# Reshaping a minibinder against a SiaC family phosphoprotein

A phenylalanine sits amid the helical surface considered here, on a SiaC family regulatory phosphoprotein from unclassified Ekhidna. Leucines and other nonpolar residues accompany it, along with acidic and basic side chains.

Target sequence: MLNLILIKRITLLTTMKSVHSLEANLNEKLGIVIFHGWSEGCEVTTQYEEAIQSIRSYLDSSERLTVYFKFQFFDTHSLSYIFCIIKLLDTHHRQGKKVAVKWGWQSSTSIMKLMGEDFKELCDFPFEVFEQ

The binder has 66 residues, with two helices joined by a loop.

Starting sequence: MKRLKRRKKIIERIIERIFEFEIEKFAKPPGSGGPPPPNPFTYWAIILFRLVKLLKEVIKIFKQED

A model of the two together, with the target as the first chain:
Amino acid sequence: MLNLILIKRITLLTTMKSVHSLEANLNEKLGIVIFHGWSEGCEVTTQYEEAIQSIRSYLDSSERLTVYFKFQFFDTHSLSYIFCIIKLLDTHHRQGKKVAVKWGWQSSTSIMKLMGEDFKELCDFPFEVFEQ
Amino acid sequence: MKRLKRRKKIIERIIERIFEFEIEKFAKPPGSGGPPPPNPFTYWAIILFRLVKLLKEVIKIFKQED
């Protein structure tokens, strides 16, 4: 039910080519959350805060979560939230939860790949860097 | 603990890369929804201020665990 709506929204956003805003969607049934789009400016603050609270609440009662980062761009403001998400996952990993990250990059923004590799080195839990 | 020191170096490298990422945005053609301001010195000062603040906050977050 919610999965179908979420999948449809993700498909629509992916096919629109240029996404000027952040999308963050948690699928509790599949245990995944997807961050994608163009994450810039102060308007994304609420989306990150809501997503982080949703992740925290989900991991309080669930044993696994995979986080996808599929950004086209993110700024310094967004980077602080990415670190917060990484730290939140690390905390639950140390508690024995099965958390993972999948970090997507596009050939048009190779520096995104390099940042993904650096984040991978930071993490003690599964972290995959993949080309979208 | 030596873990924090290693993590600090990795965090610093990530923050340096976002600086390069902001440079790419600054050089990007119009139509991306957020072109840089016309004053590059003010823009660079804002970015540097944000990076220093970000480094302090991120190190503080990871320091709390160990």
């Amino acid at each position: 039910m919610l999965n179908l709506i979420l999948i449809k929204r993700i498909t629509l956003l992916t096919t629109m080519k240029s996404v000027h805003s952040l999308e963050a969607n948690l699928n509790e049934k599949l245990g995944i959350v997807i961050f994608h789009g163009w994450s810039e400016g102060c308007e994304v603050t609420t989306q990150y805060e809501e997503a982080i609270q949703s992740i925290r609440s989900y991991l309080d009662s669930s044993e696994r979560l995979t986080v996808y980062f599929k950004f086209q761009f993110f700024d310094t403001h967004s980077l602080s939230y990415i670190f917060c998400i990484i730290k939140l996952l690390d905390t639950h990993h140390r508690q024995g939860k099965k958390v993972a990250v999948k970090w997507g990059w596009q050939s048009s923004t190779s520096i995104m790949k390099l940042m993904g590799e650096d984040f991978k080195e930071l993490c003690d839990f599964p972290f995959e860097v993949f080309e979208q | 603990m030596k873990r924090l020191k290693r993590r600090k170096k990795i965090i610093e490298r990530i923050i340096e890369r976002i600086f390069e990422f902001e440079i790419e945005k600054f050089a990007k053609p119009p139509g991306s929804g957020g072109p840089p301001p016309p004053n590059p010195f003010t823009y660079w000062a804002i970015i540097l201020f944000r990076l220093v603040k970000l480094l302090k906050e991120v190190i503080k977050i990871f320091k709390q665990e160990d």

That phenylalanine is target Phe83. All structures and outcomes are computed rather than measured, with each effect inferred by comparing predicted interfaces. Each variant is built on the incumbent, the best design so far, and judged against it. Residues belong to the binder unless marked as the target's.

## E24F

What does a phenylalanine at position 24 of the first helix do? Predicted binding stays about the same. Glu24 only grazes target Ile111, and Phe24 finds no lasting partner. The starting design remains the incumbent.

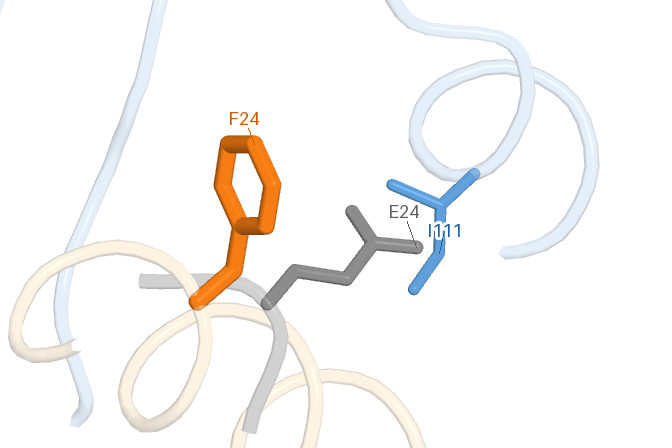
E24F beside target Ile111, with the old side chain gray, the new one orange and the target blue. Here and below, any dashes link polar atoms that lie close in one sampled model; only those that persist from model to model count as bonds in the text.

## E20V + E65I

What if a glutamate in each helix becomes nonpolar? The modelled complex is about as stable, and neither replacement is kept. Val20 lies against target Ile111 and Ile65 against target Lys87, just as the glutamates do.

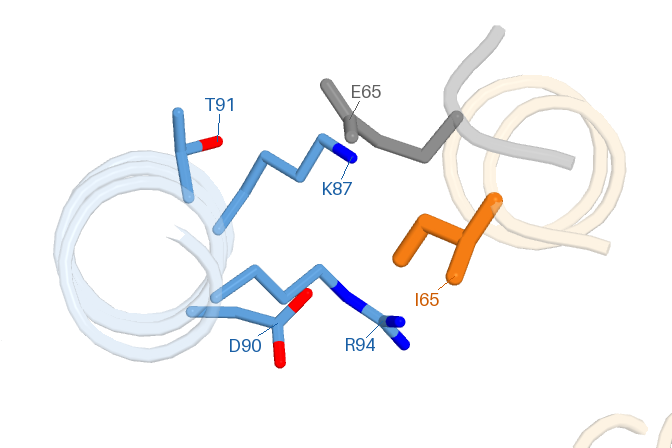
E65I with target Lys87, Asp90, Thr91 and Arg94.

## R7K + E65I

How does E65I fare alongside a lysine in the first helix? Predicted affinity holds level, so the incumbent stays. Lys7 preserves the arginine's contact with target Leu122 and salt bridge to target Asp124. The binder shifts, leaving Ile65 just brushing target Arg94.

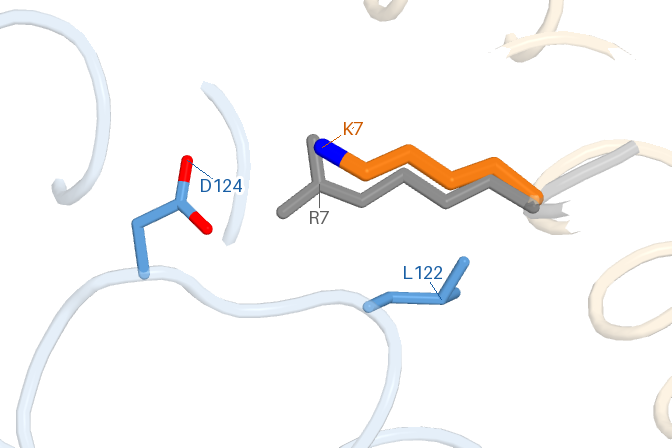
R7K near target Leu122 and Asp124, with the old binder laid onto the new pose.

## K25V + G31K

What follows from valine late in the first helix and lysine in the loop? Expected binding is similar, and both are set aside. Val25 keeps touching target Phe73 but trades a salt bridge with target Glu40 for contact with target Trp38. As the binder moves, Phe26 meets target Glu40 and Phe73, and Arg50 hydrogen-bonds to target Thr76. Lys31 has no steady partner.

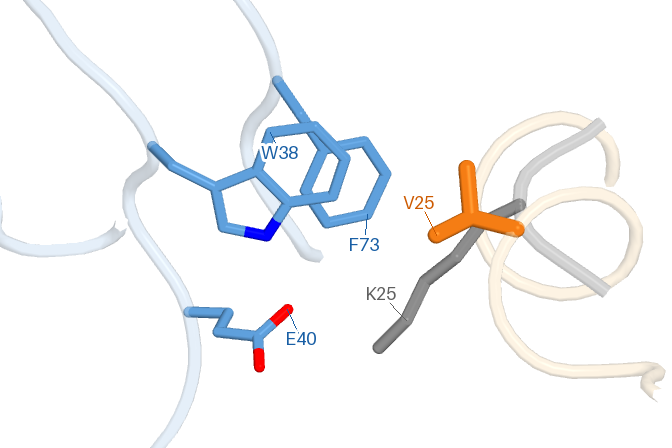
K25V with target Trp38, Glu40 and Phe73.

## L54N

How does the second helix respond to asparagine at position 54? The replacement is predicted to destabilize the complex and is rejected. Leu54 rests on target Leu79 and Ser80, whereas the variant cannot be placed reliably. Burying an amide there probably costs hydration without reproducing leucine's nonpolar packing.

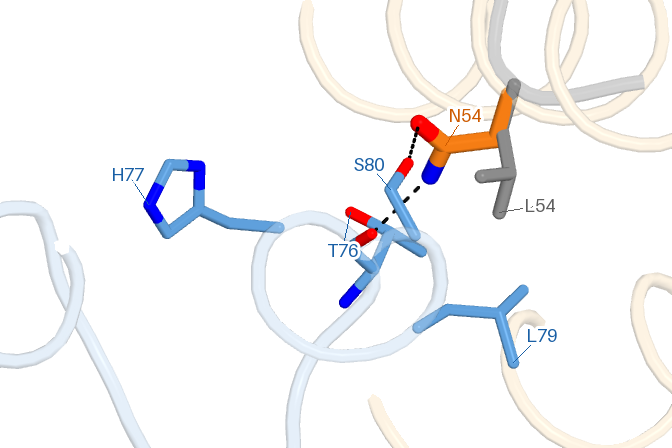
L54N with target Thr76, His77, Leu79 and Ser80.

## F62D

What about aspartate farther along that helix? This variant is predicted to bind more weakly, so Phe62 stays. Its ring lies against target Lys87 and Leu122; with Asp62, no trustworthy arrangement emerges. A nearby lysine might attract an acid, but this spot appears to need nonpolar bulk.

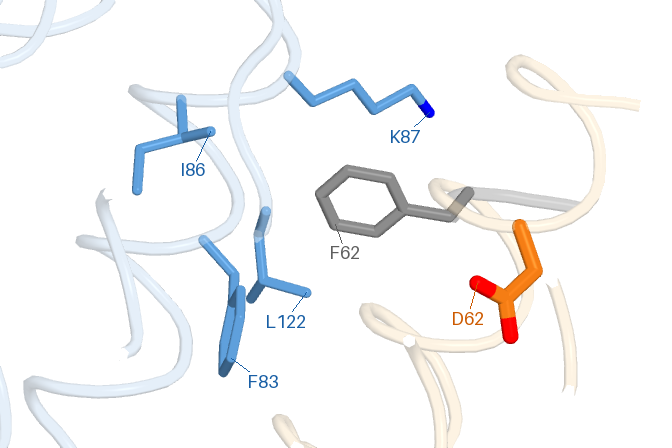
F62D with target Phe83, Ile86, Lys87 and Leu122.

## K28A + R50K

Does replacing a basic residue in each helix matter? Predicted stability hardly moves, and the incumbent stands. The pose changes, but position 28 has no persistent contact in either form, and Lys50 gives up only a glancing touch on target Thr76.

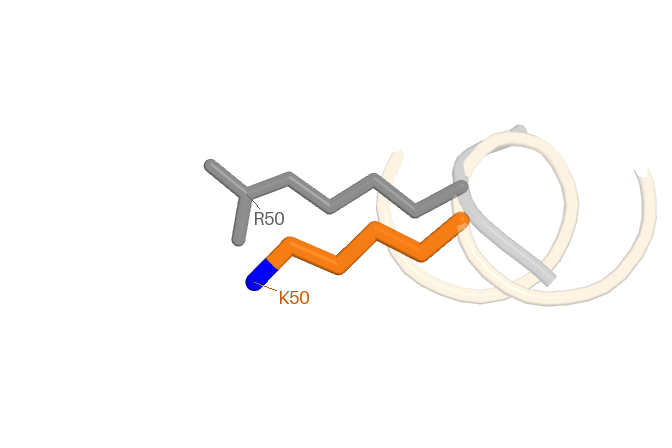
R50K, with the old binder laid onto the new pose and no target residue close enough to draw.

## K28Y

What does tyrosine do at the end of the first helix? Modelled binding is essentially unchanged, and Lys28 is retained. Although the binder repositions, neither side chain settles against the target.

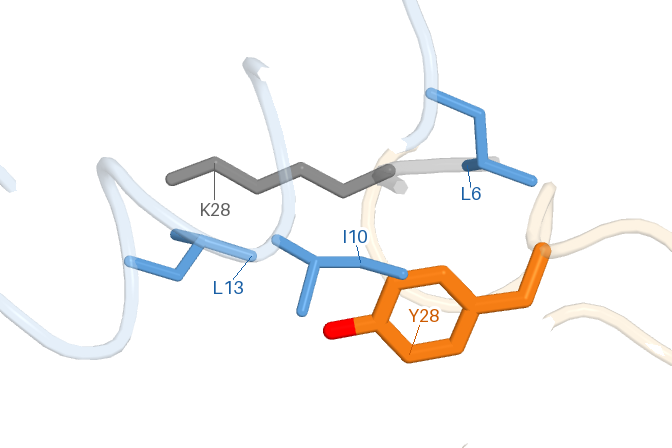
K28Y with target Leu6, Ile10 and Leu13, the old binder overlaid on the new pose.

## R13K + F21H

How do lysine and histidine fare together in the first helix? The variant is predicted to bind about as tightly and is not adopted. Lys13 maintains the salt bridges to target Asp118 and Glu121. His21 still meets target Phe73 and Ile111 but loses target Met112 and Met115, suggesting that some of Phe21's packing is dispensable.

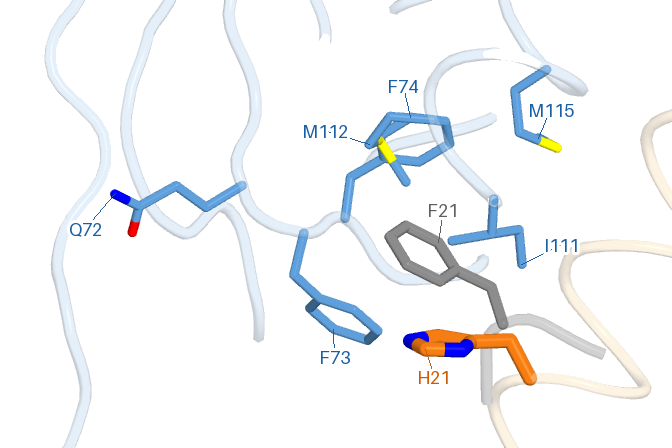
F21H with target Phe73, Ile111, Met112 and Met115.

## K25V + S32R

What if K25V comes with a loop arginine? Predicted stability is comparable, leaving the incumbent in place. Val25 again exchanges the bridge to target Glu40 for contact with target Trp38. In the altered pose, Glu22 and Phe26 reach target Phe73, and Phe26 also meets target Glu40. Arg32 stays unengaged.

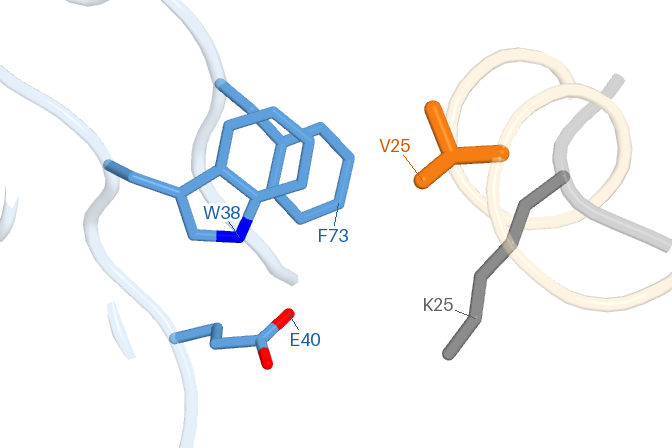
K25V beside target Trp38, Glu40 and Phe73.

## I18A + E24L

What happens with alanine at 18 and leucine at 24 in the first helix? The pair is predicted to stabilize the complex, and this variant becomes the incumbent.

Ile18 presses against target Phe74, Asp75, Leu79 and Met115, while Ala18 only skims that area. Leu24 loses the glutamate's faint touch on target Ile111. Elsewhere, Phe19 gains contact with target Thr76, Arg50 hydrogen-bonds to the same threonine, and Lys25 reaches target Trp38. A smaller side chain may let the helix seat differently, but neither replacement is tested alone.

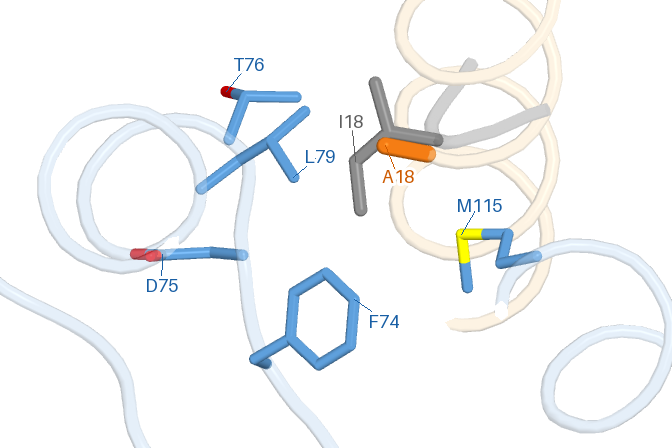
I18A with target Phe74, Asp75, Thr76, Leu79 and Met115.

## F19V

What is the effect of valine at neighboring position 19? Computed binding is much the same, and Phe19 stays. Valine scarcely reaches target Thr76, where the ring rests, and Arg50's hydrogen bond disappears. Glu65 also ceases to crowd the like-charged target Asp90, which may offset those losses.

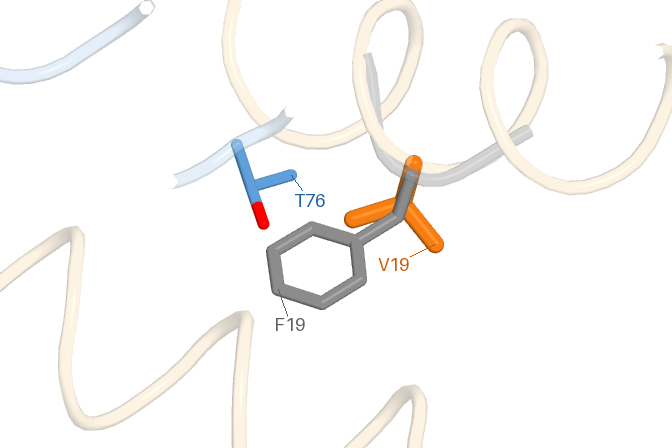
F19V beside target Thr76.

## R3K + R7K

What if both arginines 3 and 7 become lysines? Predicted affinity is little altered, and the arginines remain. These first-helix positions lose their bridges to target Asp124, although Lys7 still touches target Leu122. Glu65 parts from target Lys87, while Glu22 gains target Phe73. The lost charge pairs seem inessential.

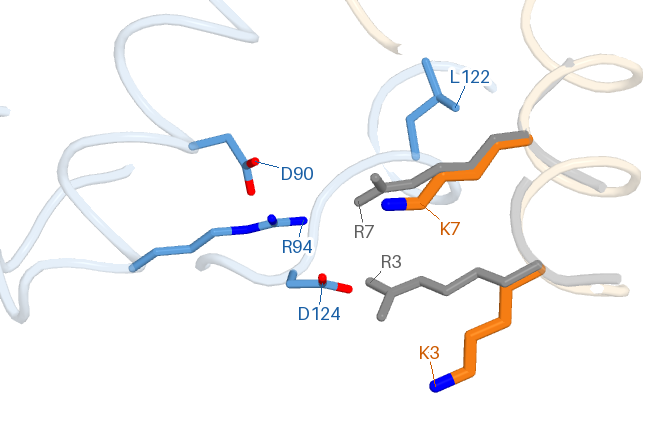
R3K + R7K with target Asp90, Arg94, Leu122 and Asp124.

## R7K + I14A

How does R7K combine with alanine midway along the first helix? Weaker binding is predicted, and the pair is discarded. Ile14 nestles among target Leu79, Phe83, Asp118 and Phe119; Ala14 retains only the aspartate. Lys7 lacks the bridge to target Asp124, and Arg17 and Lys25 lose target Ile111 and Trp38, respectively. Since other combinations tolerate R7K, a nonpolar gap at 14 is a plausible cause, though no variant isolates it.

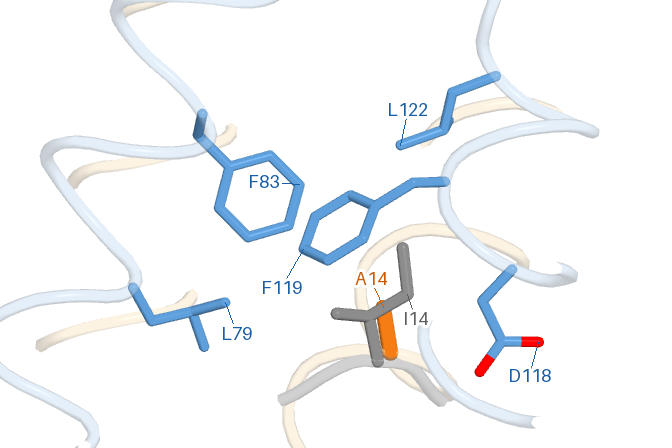
I14A with target Leu79, Phe83, Asp118, Phe119 and Leu122.

## R3K

What does R3K do alone? It leaves predicted stability about level and is not carried forward. Like arginine, Lys3 pairs with target Asp124 while sitting near the positive target Arg94. Glu22 picks up contact with target Phe73, to no evident benefit.

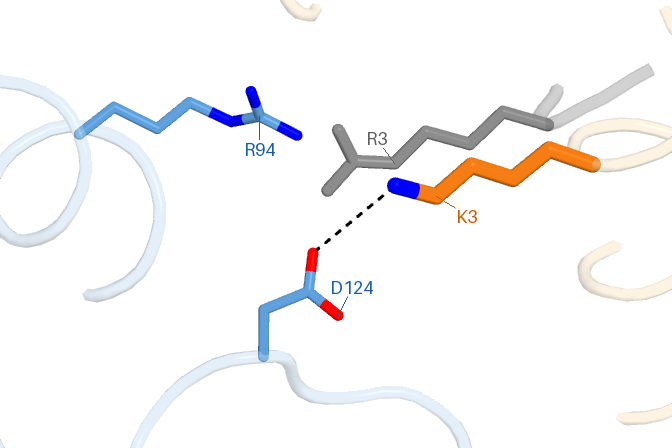
R3K with target Arg94 and Asp124.

## F62Y + D66N

What comes of tyrosine at 62 and asparagine at the tail? The modelled affinity is similar, so neither is kept. Tyr62 holds on to target Phe83 but not target Leu122, and Asn66 forfeits the salt bridge to target Arg94. Unlike aspartate, tyrosine preserves a ring at 62, which may explain the tolerance.

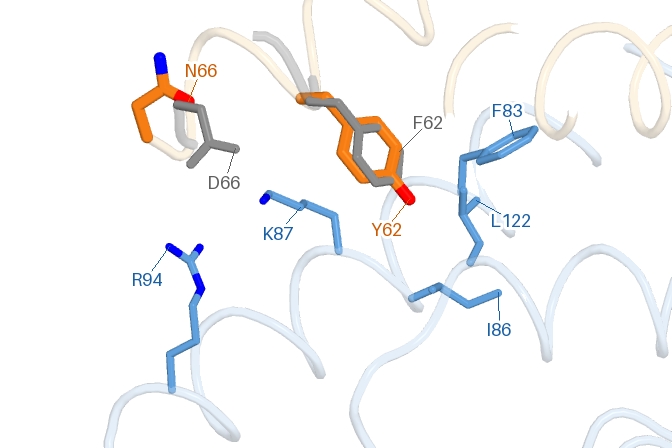
F62Y + D66N with target Phe83, Ile86, Lys87, Arg94 and Leu122.

## K25V

How does K25V behave by itself on this incumbent? The variant is predicted to bind more tightly and takes over as incumbent. Val25 keeps target Trp38 and Phe73, drops the bridge to target Glu40 and gains a backbone hydrogen bond with target Arg9. Phe26 meets target Glu40, Glu65 makes a backbone hydrogen bond with target Arg94, and Arg7 loses its bridge to target Asp124.

Valine plausibly suits these aromatic neighbors, but it touches them in the earlier neutral variants too. The difference may lie in the presence of I18A + E24L or the absence of the loop replacements.

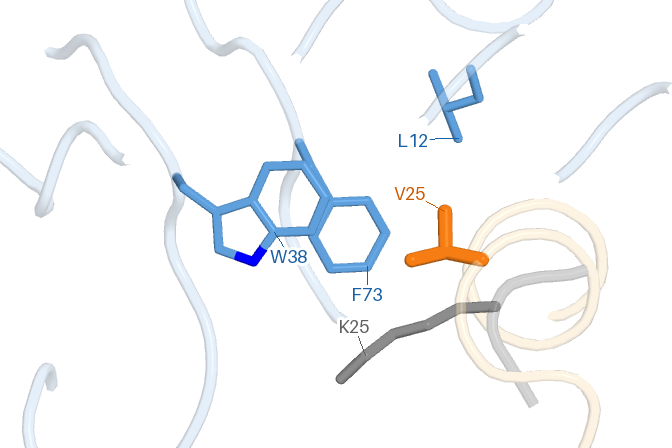
K25V with target Leu12, Trp38 and Phe73, the old binder overlaid on the new pose.

## D66N

Does neutralizing the last side chain change anything? Expected binding is about equal, and Asp66 stays. Its bridge to target Arg94 vanishes, as do Glu65's hydrogen bond there and Arg6's contact with target Glu121. In possible compensation, Phe62 gains target Lys87 and Glu65 escapes the like charge of target Asp90.

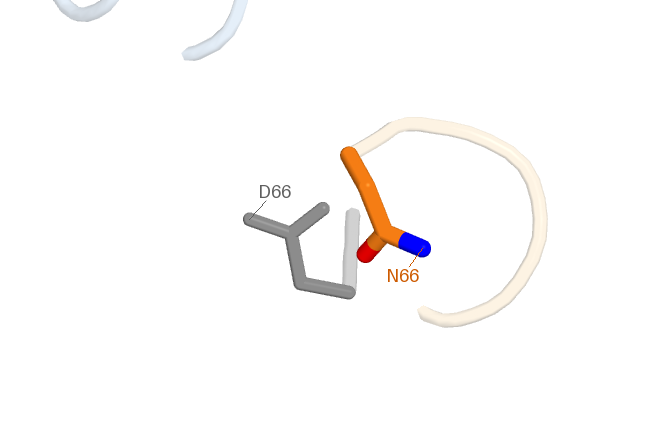
D66N, with the old binder laid onto the new pose and no target residue near enough to show.

## F21N + P29R

What results from asparagine in the first helix and arginine at the start of the loop? Together they are predicted to stabilize the complex, and both are kept. Asn21 retains target Ile111 but gives up the ring's contacts with target Phe73 and Met112. Arg29 forms a salt bridge to target Glu40, whereas proline has no steady partner. Arg7 pairs with target Asp90, Phe62 meets target Lys87, and Glu65 loses its hydrogen bond to target Arg94. New charge pairs may outweigh the lost packing, but the replacements' shares cannot be separated.

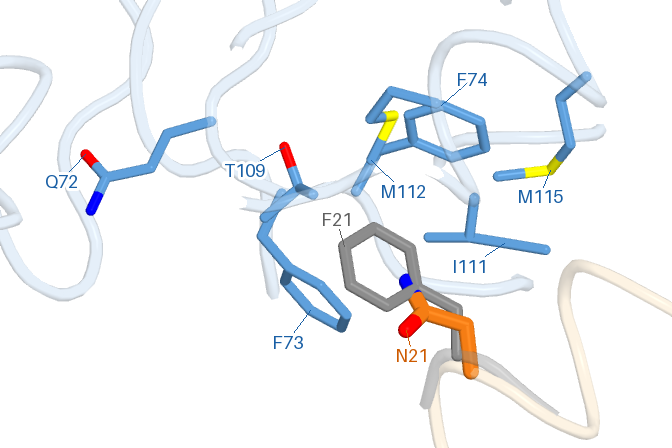
F21N with target Phe73, Ile111, Met112 and Met115.

## I18A + F21N + E24L + K25V + P29R

This combination is the best design overall. It is predicted to bind far more tightly than the start, and its interface is modelled with confidence.

Final sequence: MKRLKRRKKIIERIIERAFENEILVFAKRPGSGGPPPPNPFTYWAIILFRLVKLLKEVIKIFKQED

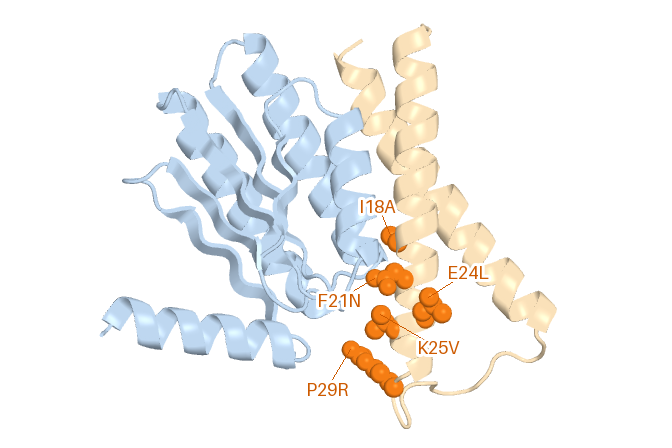
The final complex, with the target pale blue, the binder pale orange and side chains that differ from the start as orange spheres.

## What this target wants

The predictions favor a nonpolar core around target Leu79, Ser80, Phe83, Phe119 and Leu122. This means bulky aliphatic side chains at binder positions 14 and 54 and an aromatic ring at 62. Ile10, Ile11, Ile15 and Val58 add packing but are untested.

Toward the loop, they favor Ala18 together with Leu24 and, on that background, Val25 against target Trp38 and Phe73. They also favor Asn21 together with Arg29, whose charge complements target Glu40. Basic residues at 13 and 17 face target Asp118, while the salt bridges from positions 3, 7 and 66 appear expendable.

The changes to avoid are asparagine at 54, aspartate at 62 and probably alanine at 14. Adding a ring where it finds no partner, as at 24 or 28, brings no predicted gain.